Student: The target is a putative SapC family protein from Streptomyces.

Target sequence: MTLPRTERHGAAQQLATLLGVEFPEAAVTYPIVFSQGPRGLTPCALLGLERGRNQYVTQNGEWRPHAYLPASVRAYPFFPVVEDDGEVRVHIDADYDGWSTVEGERLFEEDGSLTPLLTERVELLLECAREAMPTRDFVQELLRLDLLEQRTTTMARPGGATVGIGDIWVISEERLREIGADGSPADLLSLHLKGHLKLIHAHLVSLHNLTRLYGELFDG

Starting binder: MAWLIIDFPLPPGETVEPLTEVRTFEGRKLTIFVTPAEAWLEDEDGPGLKPVRLIRLELEDPN

Predicted starting complex, target first:
């Protein structure tokens, strides 16, 4: 079994889940948005404005140079799933075709211990698992403070095709400003002390990446 | 305590001797248990209960 050498597996993705700790690096490259997942709203990197097209993966299956790779993309073919009891179980994509290749780099030594290759992937998965609850706590705080607003990023292309993504949420700058102005300084202090205000600002800055994504559709 | 569980498919006829490995991860003790087990998986032969290497990881609480 071998692990992926390219990011071709992500070529059709519009969204990649993000952990809160990824926001500062991800904000440089991606619009960060919130999208409905199985366990509630989840922060995501927006990878493209057309269904089935990732604007950050080249025709060669390579991720755009100098772009931060989301942890969920780096972890493929492994997916962490947080169980209701807080335990994290890792699933492996059954469709990953690296299972069908004859004997590449080993995942296990002859004695059954983990190779360095598998160890590096497991350590990434542990980091993802550790950060899942703090990320969920961040989103719950945004919901408690009514800071999220739904936004549609769809528009018609010349020629009539619709591009963009619906059913995403972003943080309202106006509502954030109102918290400070309307007598909830304790809520602002709480956001700061929990490190949430840093994530809010990274998210807001990240939305400027939308201009590039829209521009790329019309240039090509 | 138990933080991460991975079910690795076993090829037909292969067996796994149980083993425990201890490493350091970010200055904390990481214990890795590798044992034989069965898990519900889907492979080229279809879905079903399949033999696996169960990898269980326990990370020491921070101090």
């Amino acid at each position: 079994m071998t692990l992926p050498r390219t990011e071709r597996h992500g070529a059709a993705q519009q969204l990649a889940t993000l952990l809160g700790v990824e926001f500062p690096e991800a904000a440089v490259t991606y619009p960060i948005v919130f999208s409905q997942g199985p366990r509630g709203l989840t922060p995501c990197a927006l990878l493209g404005l057309e269904r089935g097209r990732n604007q950050y993966v080249t025709q060669n299956g390579e991720w755009r140079p100098h772009a931060y790779l989301p942890a969920s993309v780096r972890a493929y073919p492994f997916f962490p799933v947080v169980e209701d009891d807080g335990e994290v179980r890792v699933h492996i994509d059954a469709d990953y075709d690296g299972w069908s290749t004859v004997e590449g780099e080993r995942l296990f030594e002859e004695d059954g211990s983990l190779t360095p290759l598998l160890t590096e992937r497991v350590e990434l998965l542990l980091e993802c698992a550790r950060e899942a609850m703090p990320t969920r706590d961040f989103v719950q705080e945004l919901l408690r403070l009514d800071l999220l607003e739904q936004r549609t990023t769809t528009m018609a292309r010349p020629g009539g095709a619709t591009v963009g993504i619906g059913d995403i949420w972003v943080i309202s700058e106006e509502r954030l400003r109102e918290i400070g102005a309307d007598g909830s300084p304790a809520d602002l202090l709480s956001l700061h002390l929990k490190g949430h205000l840093k994530l809010i600002h990274a998210h807001l800055v990240s939305l400027h990446n939308l201009t590039r994504l829209y521009g790329e559709l019309f240039d090509g | 305590m138990a933080w991460l569980i991975i079910d690795f498919p076993l090829p037909p006829g292969e067996t796994v001797e149980p083993l425990t490995e201890v490493r350091t991860f970010e200055g904390r003790k990481l214990t890795i248990f590798v044992t034989p087990a069965e898990a519900w998986l889907e492979d080229e032969d279809g879905p079903g209960l399949k033999p696996v290497r169960l990898i269980r990881l326990e990370l020491e609480d921070p101090n």

Every structure and binding outcome here comes from a prediction, and none is measured. How does the binder's D7P variant fare against the starting design?

Tutor: It is predicted to fare about equally, so the start remains the working design. Proline removes a charge and a backbone hydrogen-bond donor from the binder's first strand, but neither version can be placed reliably on the target.

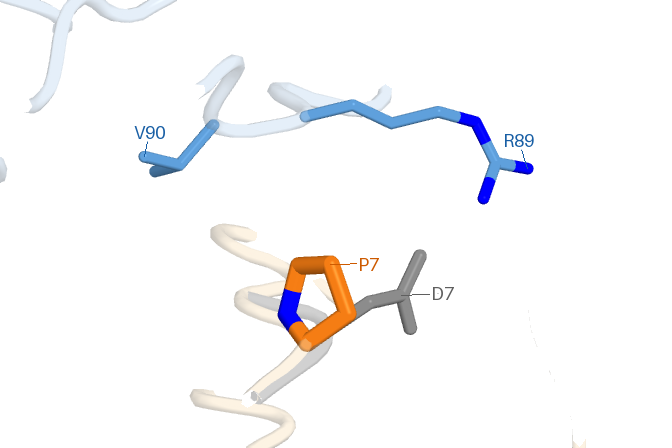
D7P near target Arg89 and Val90, with the old side chain gray, the new one orange and target residues blue. The close-ups each come from a single predicted structure, whose polar contacts are dashed; the text follows the consensus of the predictions, so the two can differ.

Student: Does I6L with F25R make it bind better?

Tutor: No, predicted binding is worse. The changes reshape a first-strand hydrophobic side chain and replace a second-strand ring with a charge. With no trustworthy pose, the cause is unclear.

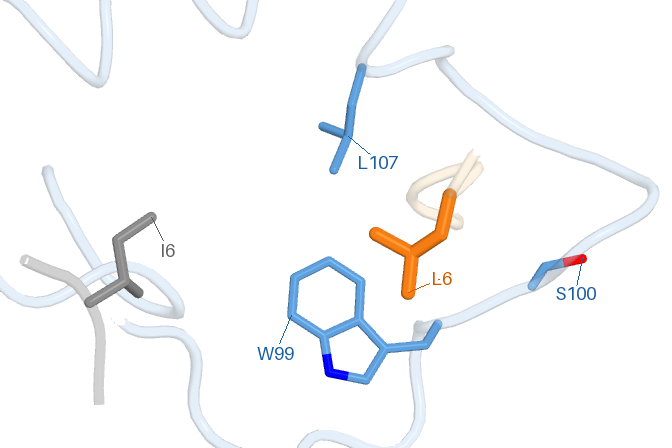
I6L near target Trp99, Ser100 and Leu107, with the old binder laid onto the new pose.

Student: What is the net effect of L4V with R53D?

Tutor: A net loss in predicted binding. A first-strand side chain shortens and a fourth-strand charge reverses, but the placement is too uncertain to explain the loss.

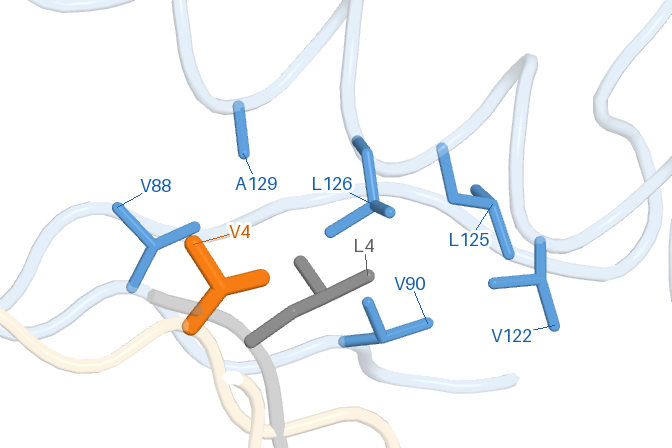
L4V near target Val88, Val90, Leu125 and Leu126.

Student: Is binding better after I6V, D7E and F25Y?

Tutor: No, it is predicted to be worse. All three changes are chemically modest, and again there are no dependable contacts to interpret.

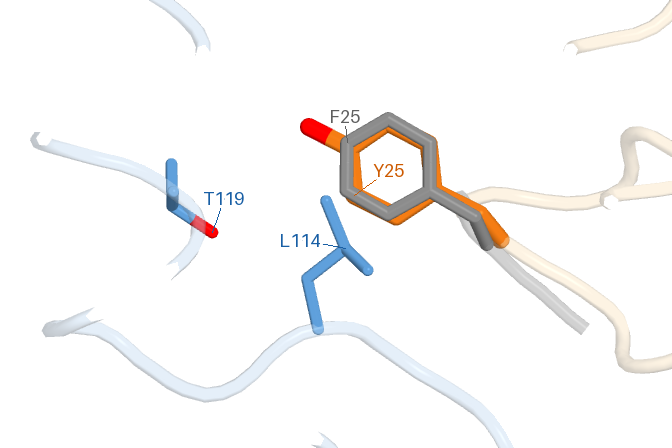
F25Y near target Leu114 and Thr119, with the old binder laid onto the new pose.

Student: How does the variant with A2M and W3V fare?

Tutor: Far better in the prediction, and it becomes the working design. The binder now has a well-defined pose. Its Met2 rests against target Ala129 and Arg130, while its Val3 meets target Glu87 and forms a backbone hydrogen bond with target Val88. Methionine reaches farther than alanine, and valine suits a strand and is much smaller than tryptophan. Either change, or both, might help the binder's first strand pair with the target's strand.

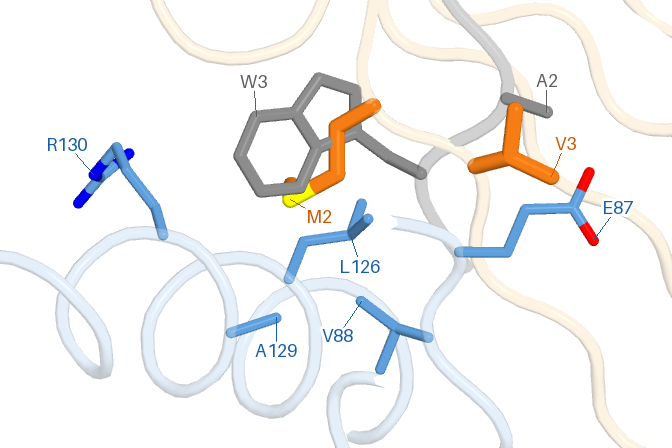
W3V and A2M with target Glu87, Val88, Ala129 and Arg130.

Student: Do E21D, F25Y and E26L improve binding?

Tutor: No, predicted binding stays about the same, so they are not kept. Binder Asp21 loses a faint contact with target Ser113. Binder Tyr25 still lies against target Glu123 and Leu126, trading contact with Glu127 for a hydrogen bond to the Glu123 backbone. In the binder's loop, Leu26 gives up a salt bridge to target Arg130 but also removes a negative charge near target Glu127. These gains and losses may cancel.

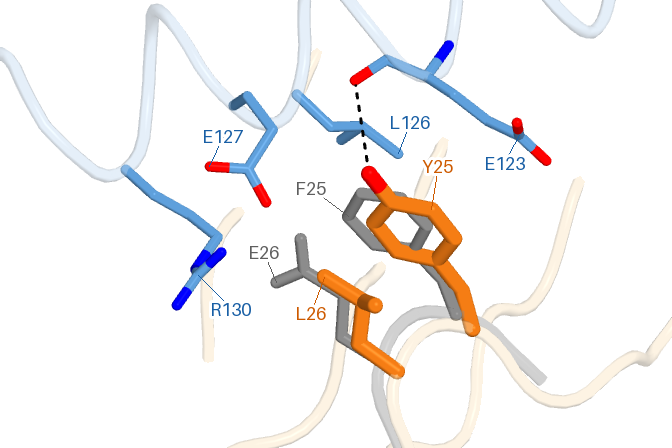
F25Y and E26L with target Glu123, Leu126, Glu127 and Arg130.

Student: What is the net effect of I55L?

Tutor: A net gain in predicted binding, and the change is carried forward. In the binder's fourth strand, Ile55 contacts target Phe108, whereas Leu55 contacts target Leu114. The two side chains are the same size, so leucine's branching, farther from the backbone, probably fits this hydrophobic patch better.

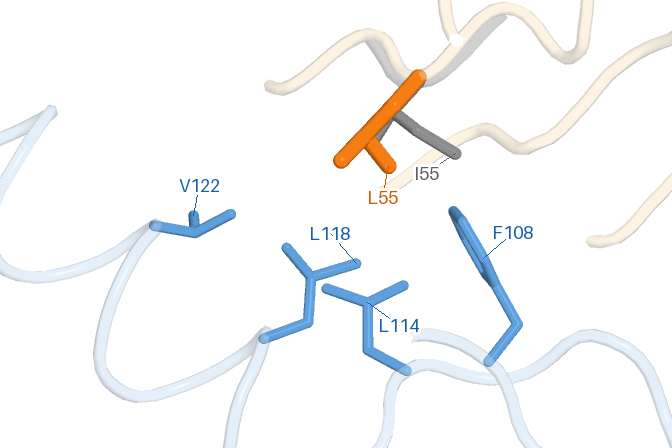
I55L with target Phe108, Leu114, Leu118 and Val122.

Student: Is binding better after V34I?

Tutor: It is essentially unchanged in the prediction, so valine stays. In the binder's third strand, Val34 only grazes target Gly112 and Leu114. The larger isoleucine sits more fully against Leu114, apparently too small a gain to matter alone.

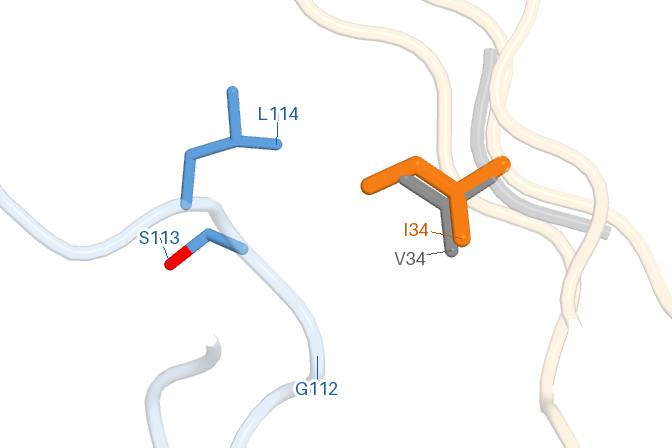
V34I with target Gly112, Ser113 and Leu114.

Student: How does the variant with F8Y, R23Q and R56Y fare?

Tutor: It is predicted to fare far worse, and the pose becomes uncertain. In the working design, binder Phe8 nestles among target Met1, Phe78, Leu107, Phe108 and Leu118. Binder Arg23 hydrogen-bonds to target Thr119, and binder Arg56 forms a salt bridge with target Glu87. A hydroxyl in that oily pocket could be costly, as could losing the salt bridge, but the effects cannot be separated.

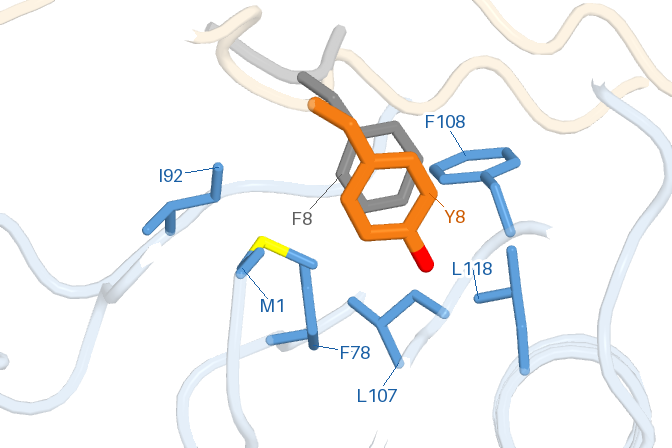
F8Y with target Met1, Phe78, Ile92, Leu107, Phe108 and Leu118.

Student: Do L4A, R53Y and L57Y make it bind better?

Tutor: No, predicted binding is far worse, with no reliable placement. Before the changes, binder Leu4 spans target Val88 and Val90 on the strand and Leu125 and Leu126 on the helix. Binder Arg53 leans on target Phe108, and binder Leu57 on target Val122. Alanine may leave a cavity, and the tyrosines may crowd their neighbours.

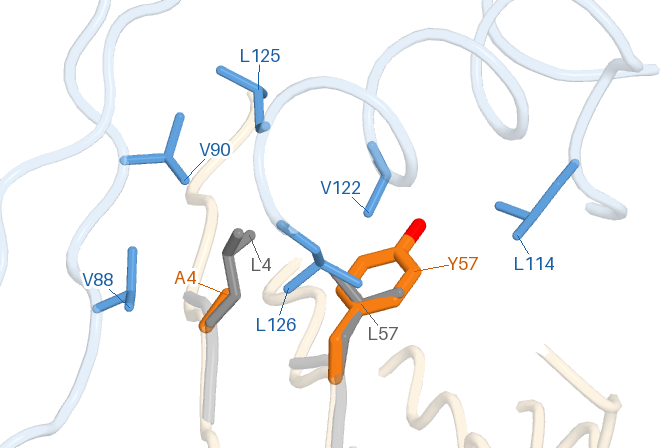
L4A and L57Y with target Val88, Val90, Val122, Leu125 and Leu126.

Student: What is the net effect of I6V with R23N?

Tutor: A net loss in modelled binding. Binder Val6 still touches target Phe78 and Val90, as isoleucine does, but with one carbon fewer it may fill the space less well. Binder Asn23, shorter than arginine, loses the hydrogen bond to target Thr119. Either change could contribute.

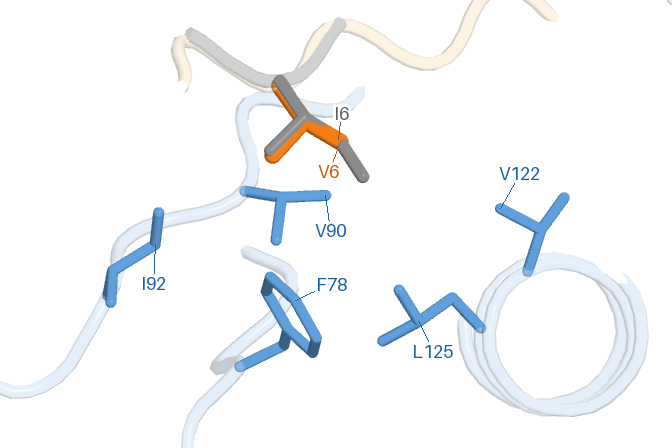
I6V with target Phe78, Val90 and Ile92.

Student: Is binding better after I5V and I6Y?

Tutor: No, it is predicted to be far worse, and the binder has no clear position. The working design's Ile5 makes backbone hydrogen bonds with target Val88 and Val90 and lies against Arg89. Valine could in principle keep those bonds, so a bulky tyrosine crowding target Phe78 and Val90 is the likelier cause, though it is not tried alone.

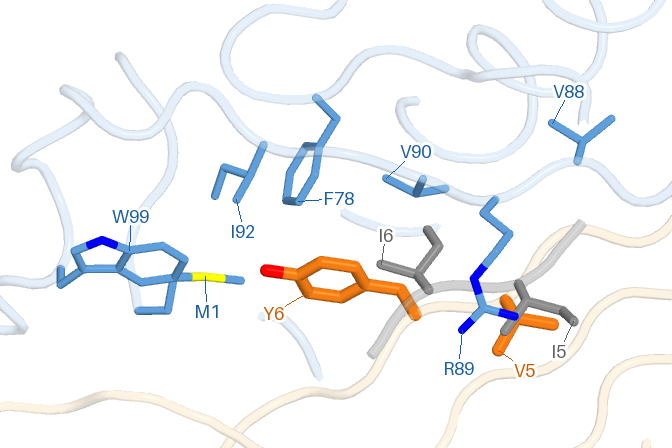
I6Y and I5V with target Phe78, Val88, Arg89 and Val90.

Student: How does the R23S variant fare?

Tutor: About equally in the prediction, so arginine stays. Serine loses the hydrogen bond to target Thr119. Elsewhere, binder Ile6 gains contact with target Ile92, binder Val34 reaches target Phe108, and binder Arg28 is no longer close to the like-charged target Arg130. The hydrogen bond seems dispensable, which points toward I6V in the earlier loss with R23N, although asparagine need not behave like serine.

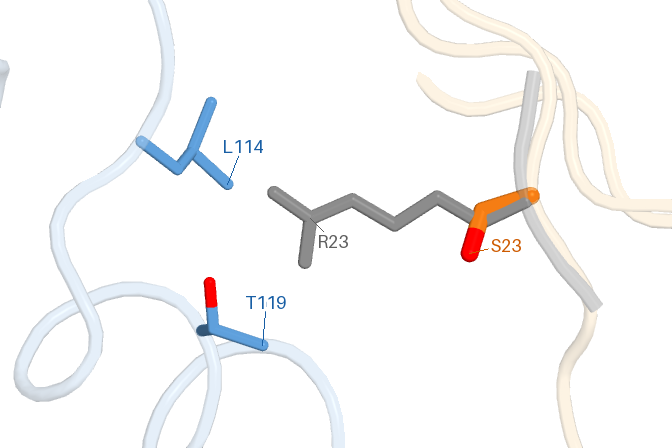
R23S with target Leu114 and Thr119.

Student: Do V34I, L54R and L57V improve binding?

Tutor: Yes, predicted binding goes up, and all three enter the working design. Binder Ile34 settles against target Leu114, and binder Val57 touches target Leu126 as well as Val122. Binder Leu54 has no lasting target contact, and its replacement Arg54 sits near target Arg89, a like-charge pairing that does not explain a gain.

Elsewhere, binder Glu21 now presses on target Ser113 and hydrogen-bonds to the Leu114 backbone, and binder Leu55 adds contact with target Phe108. Since V34I alone makes little difference, the benefit probably comes from the other changes or the combination.

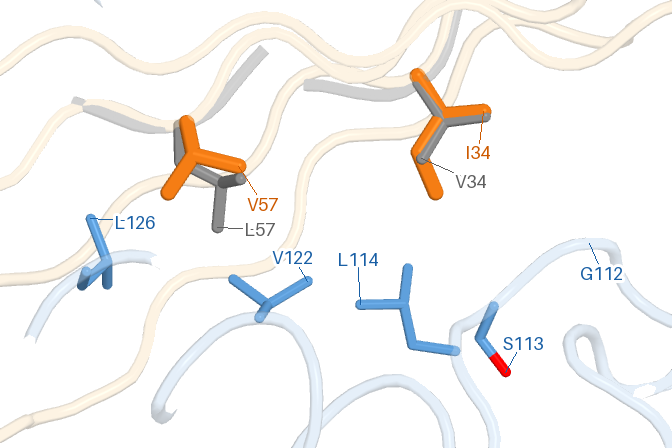
V34I and L57V with target Leu114, Val122 and Leu126.

Student: What is the net effect of E21W with R53A?

Tutor: A net loss in computed binding. Binder Trp21 lies against target Ser113 and Leu114 but lacks glutamate's hydrogen bond to that loop's backbone. Binder Ala53 no longer reaches target Phe108, and binder Leu55 loses its contact there too. A looser hold on this loop plausibly outweighs separating binder Arg54 from target Arg89.

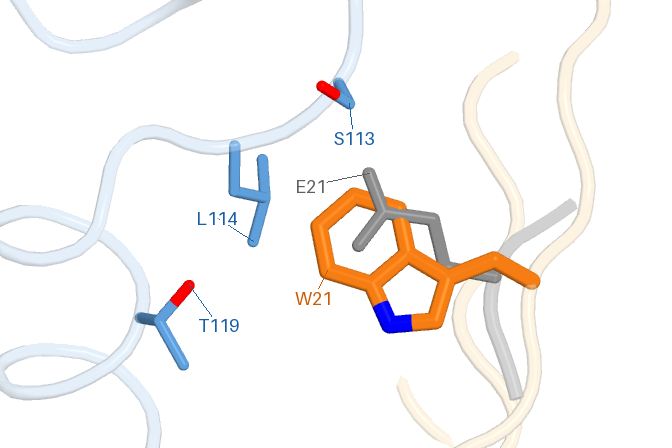
E21W with target Ser113, Leu114 and Thr119.

Student: Is binding better after F8R?

Tutor: No, it is predicted to be far worse. Binder Phe8 contacts target Met1, Phe78, Ile92, Leu107, Phe108 and Leu118, while arginine retains only Met1 and Phe108. This single change isolates the position's importance, and suggests that a flexible, charged side chain cannot replace a ring in this hydrophobic pocket.

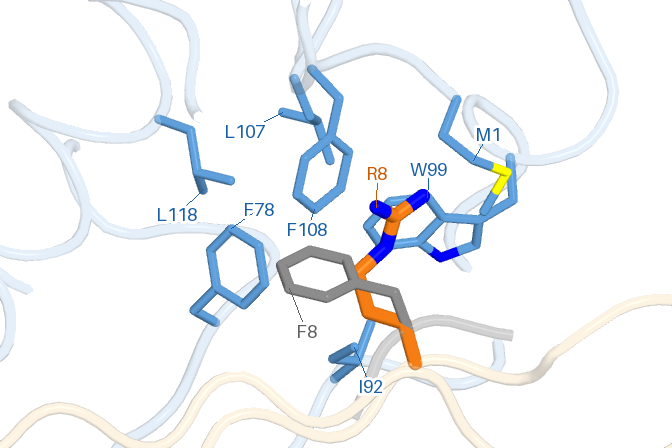
F8R with target Met1, Phe78, Ile92, Leu107, Phe108 and Leu118.

Student: How does the variant with M2L, V3T and V57A fare?

Tutor: It is predicted to fare about equally and is not kept. Binder Leu2 holds target Leu126 and Ala129 but loses Arg130. Binder Thr3, branched like valine, preserves the contact with target Glu87 and the backbone bond to Val88. Binder Ala57 loses target Leu126 and only brushes Val122. Binder Leu55 shifts from target Phe108 to Val122, perhaps compensating. Binder Glu21 also loses its bond to the target Leu114 backbone, so that bond seems not to be essential.

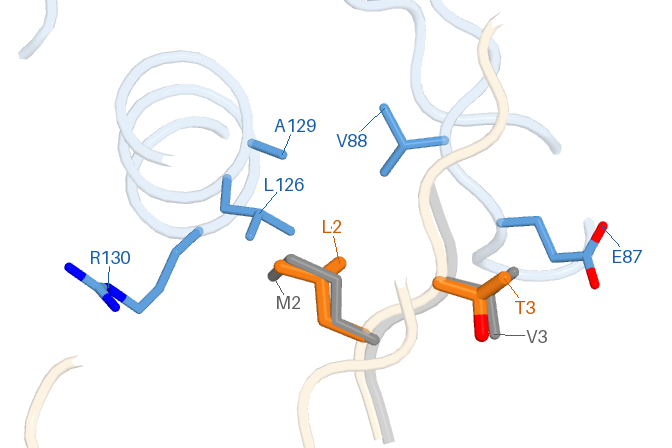
M2L and V3T with target Glu87, Val88, Leu126, Ala129 and Arg130.

Student: Does L19K with E44D make it bind better?

Tutor: No, predicted binding stays about the same, and the working design stands. In the binder's second strand, Lys19 keeps contact with target Ser113 and adds Gly112, its long chain perhaps standing in for leucine. Binder position 44, in a loop, makes no lasting target contact with either side chain.

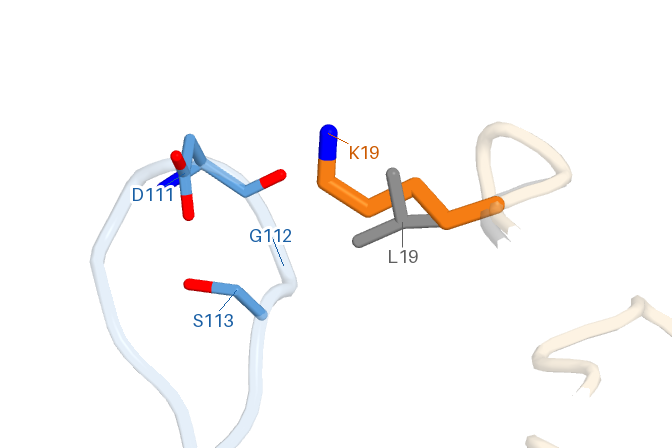
L19K with target Asp111, Gly112 and Ser113.

Student: Which design is best overall?

Tutor: The one carrying A2M, W3V, V34I, L54R, I55L and L57V. It is predicted to bind far better than the start, with a confidently modelled interface.

Its sequence: MMVLIIDFPLPPGETVEPLTEVRTFEGRKLTIFITPAEAWLEDEDGPGLKPVRRLRVELEDPN

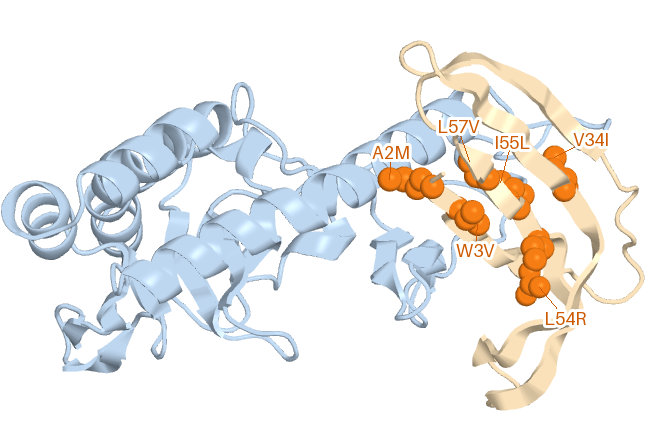
The whole final complex, with the target pale blue, the binder pale orange and side chains that differ from the start as orange spheres.

Student: What does this target want from a binder?

Tutor: The predictions favor a first strand whose backbone, at binder positions 3 and 5, pairs with target Val88 and Val90. Along that binder strand they favor methionine or leucine at 2, a small branched residue at 3, Leu4 between the target's strand and helix, Ile6 against target Phe78 and Val90, and, most clearly, Phe8 in the hydrophobic pocket.

Around this core, they favor binder Leu55 against target Phe108 and Leu114, with binder Glu21 and Arg53 along the same loop. An aromatic ring at binder position 25 and a compact nonpolar residue at 57 suit the target's helix. Binder positions 19, 23, 34 and 44 tolerate at least some change.

Above all, the predictions argue against arginine at binder position 8. With less certainty, because the changes come in groups, they also disfavor tyrosine at 6, 8 or 57, shrinking Leu4 or Ile6, and pairing Ala2 with a bulky Trp3.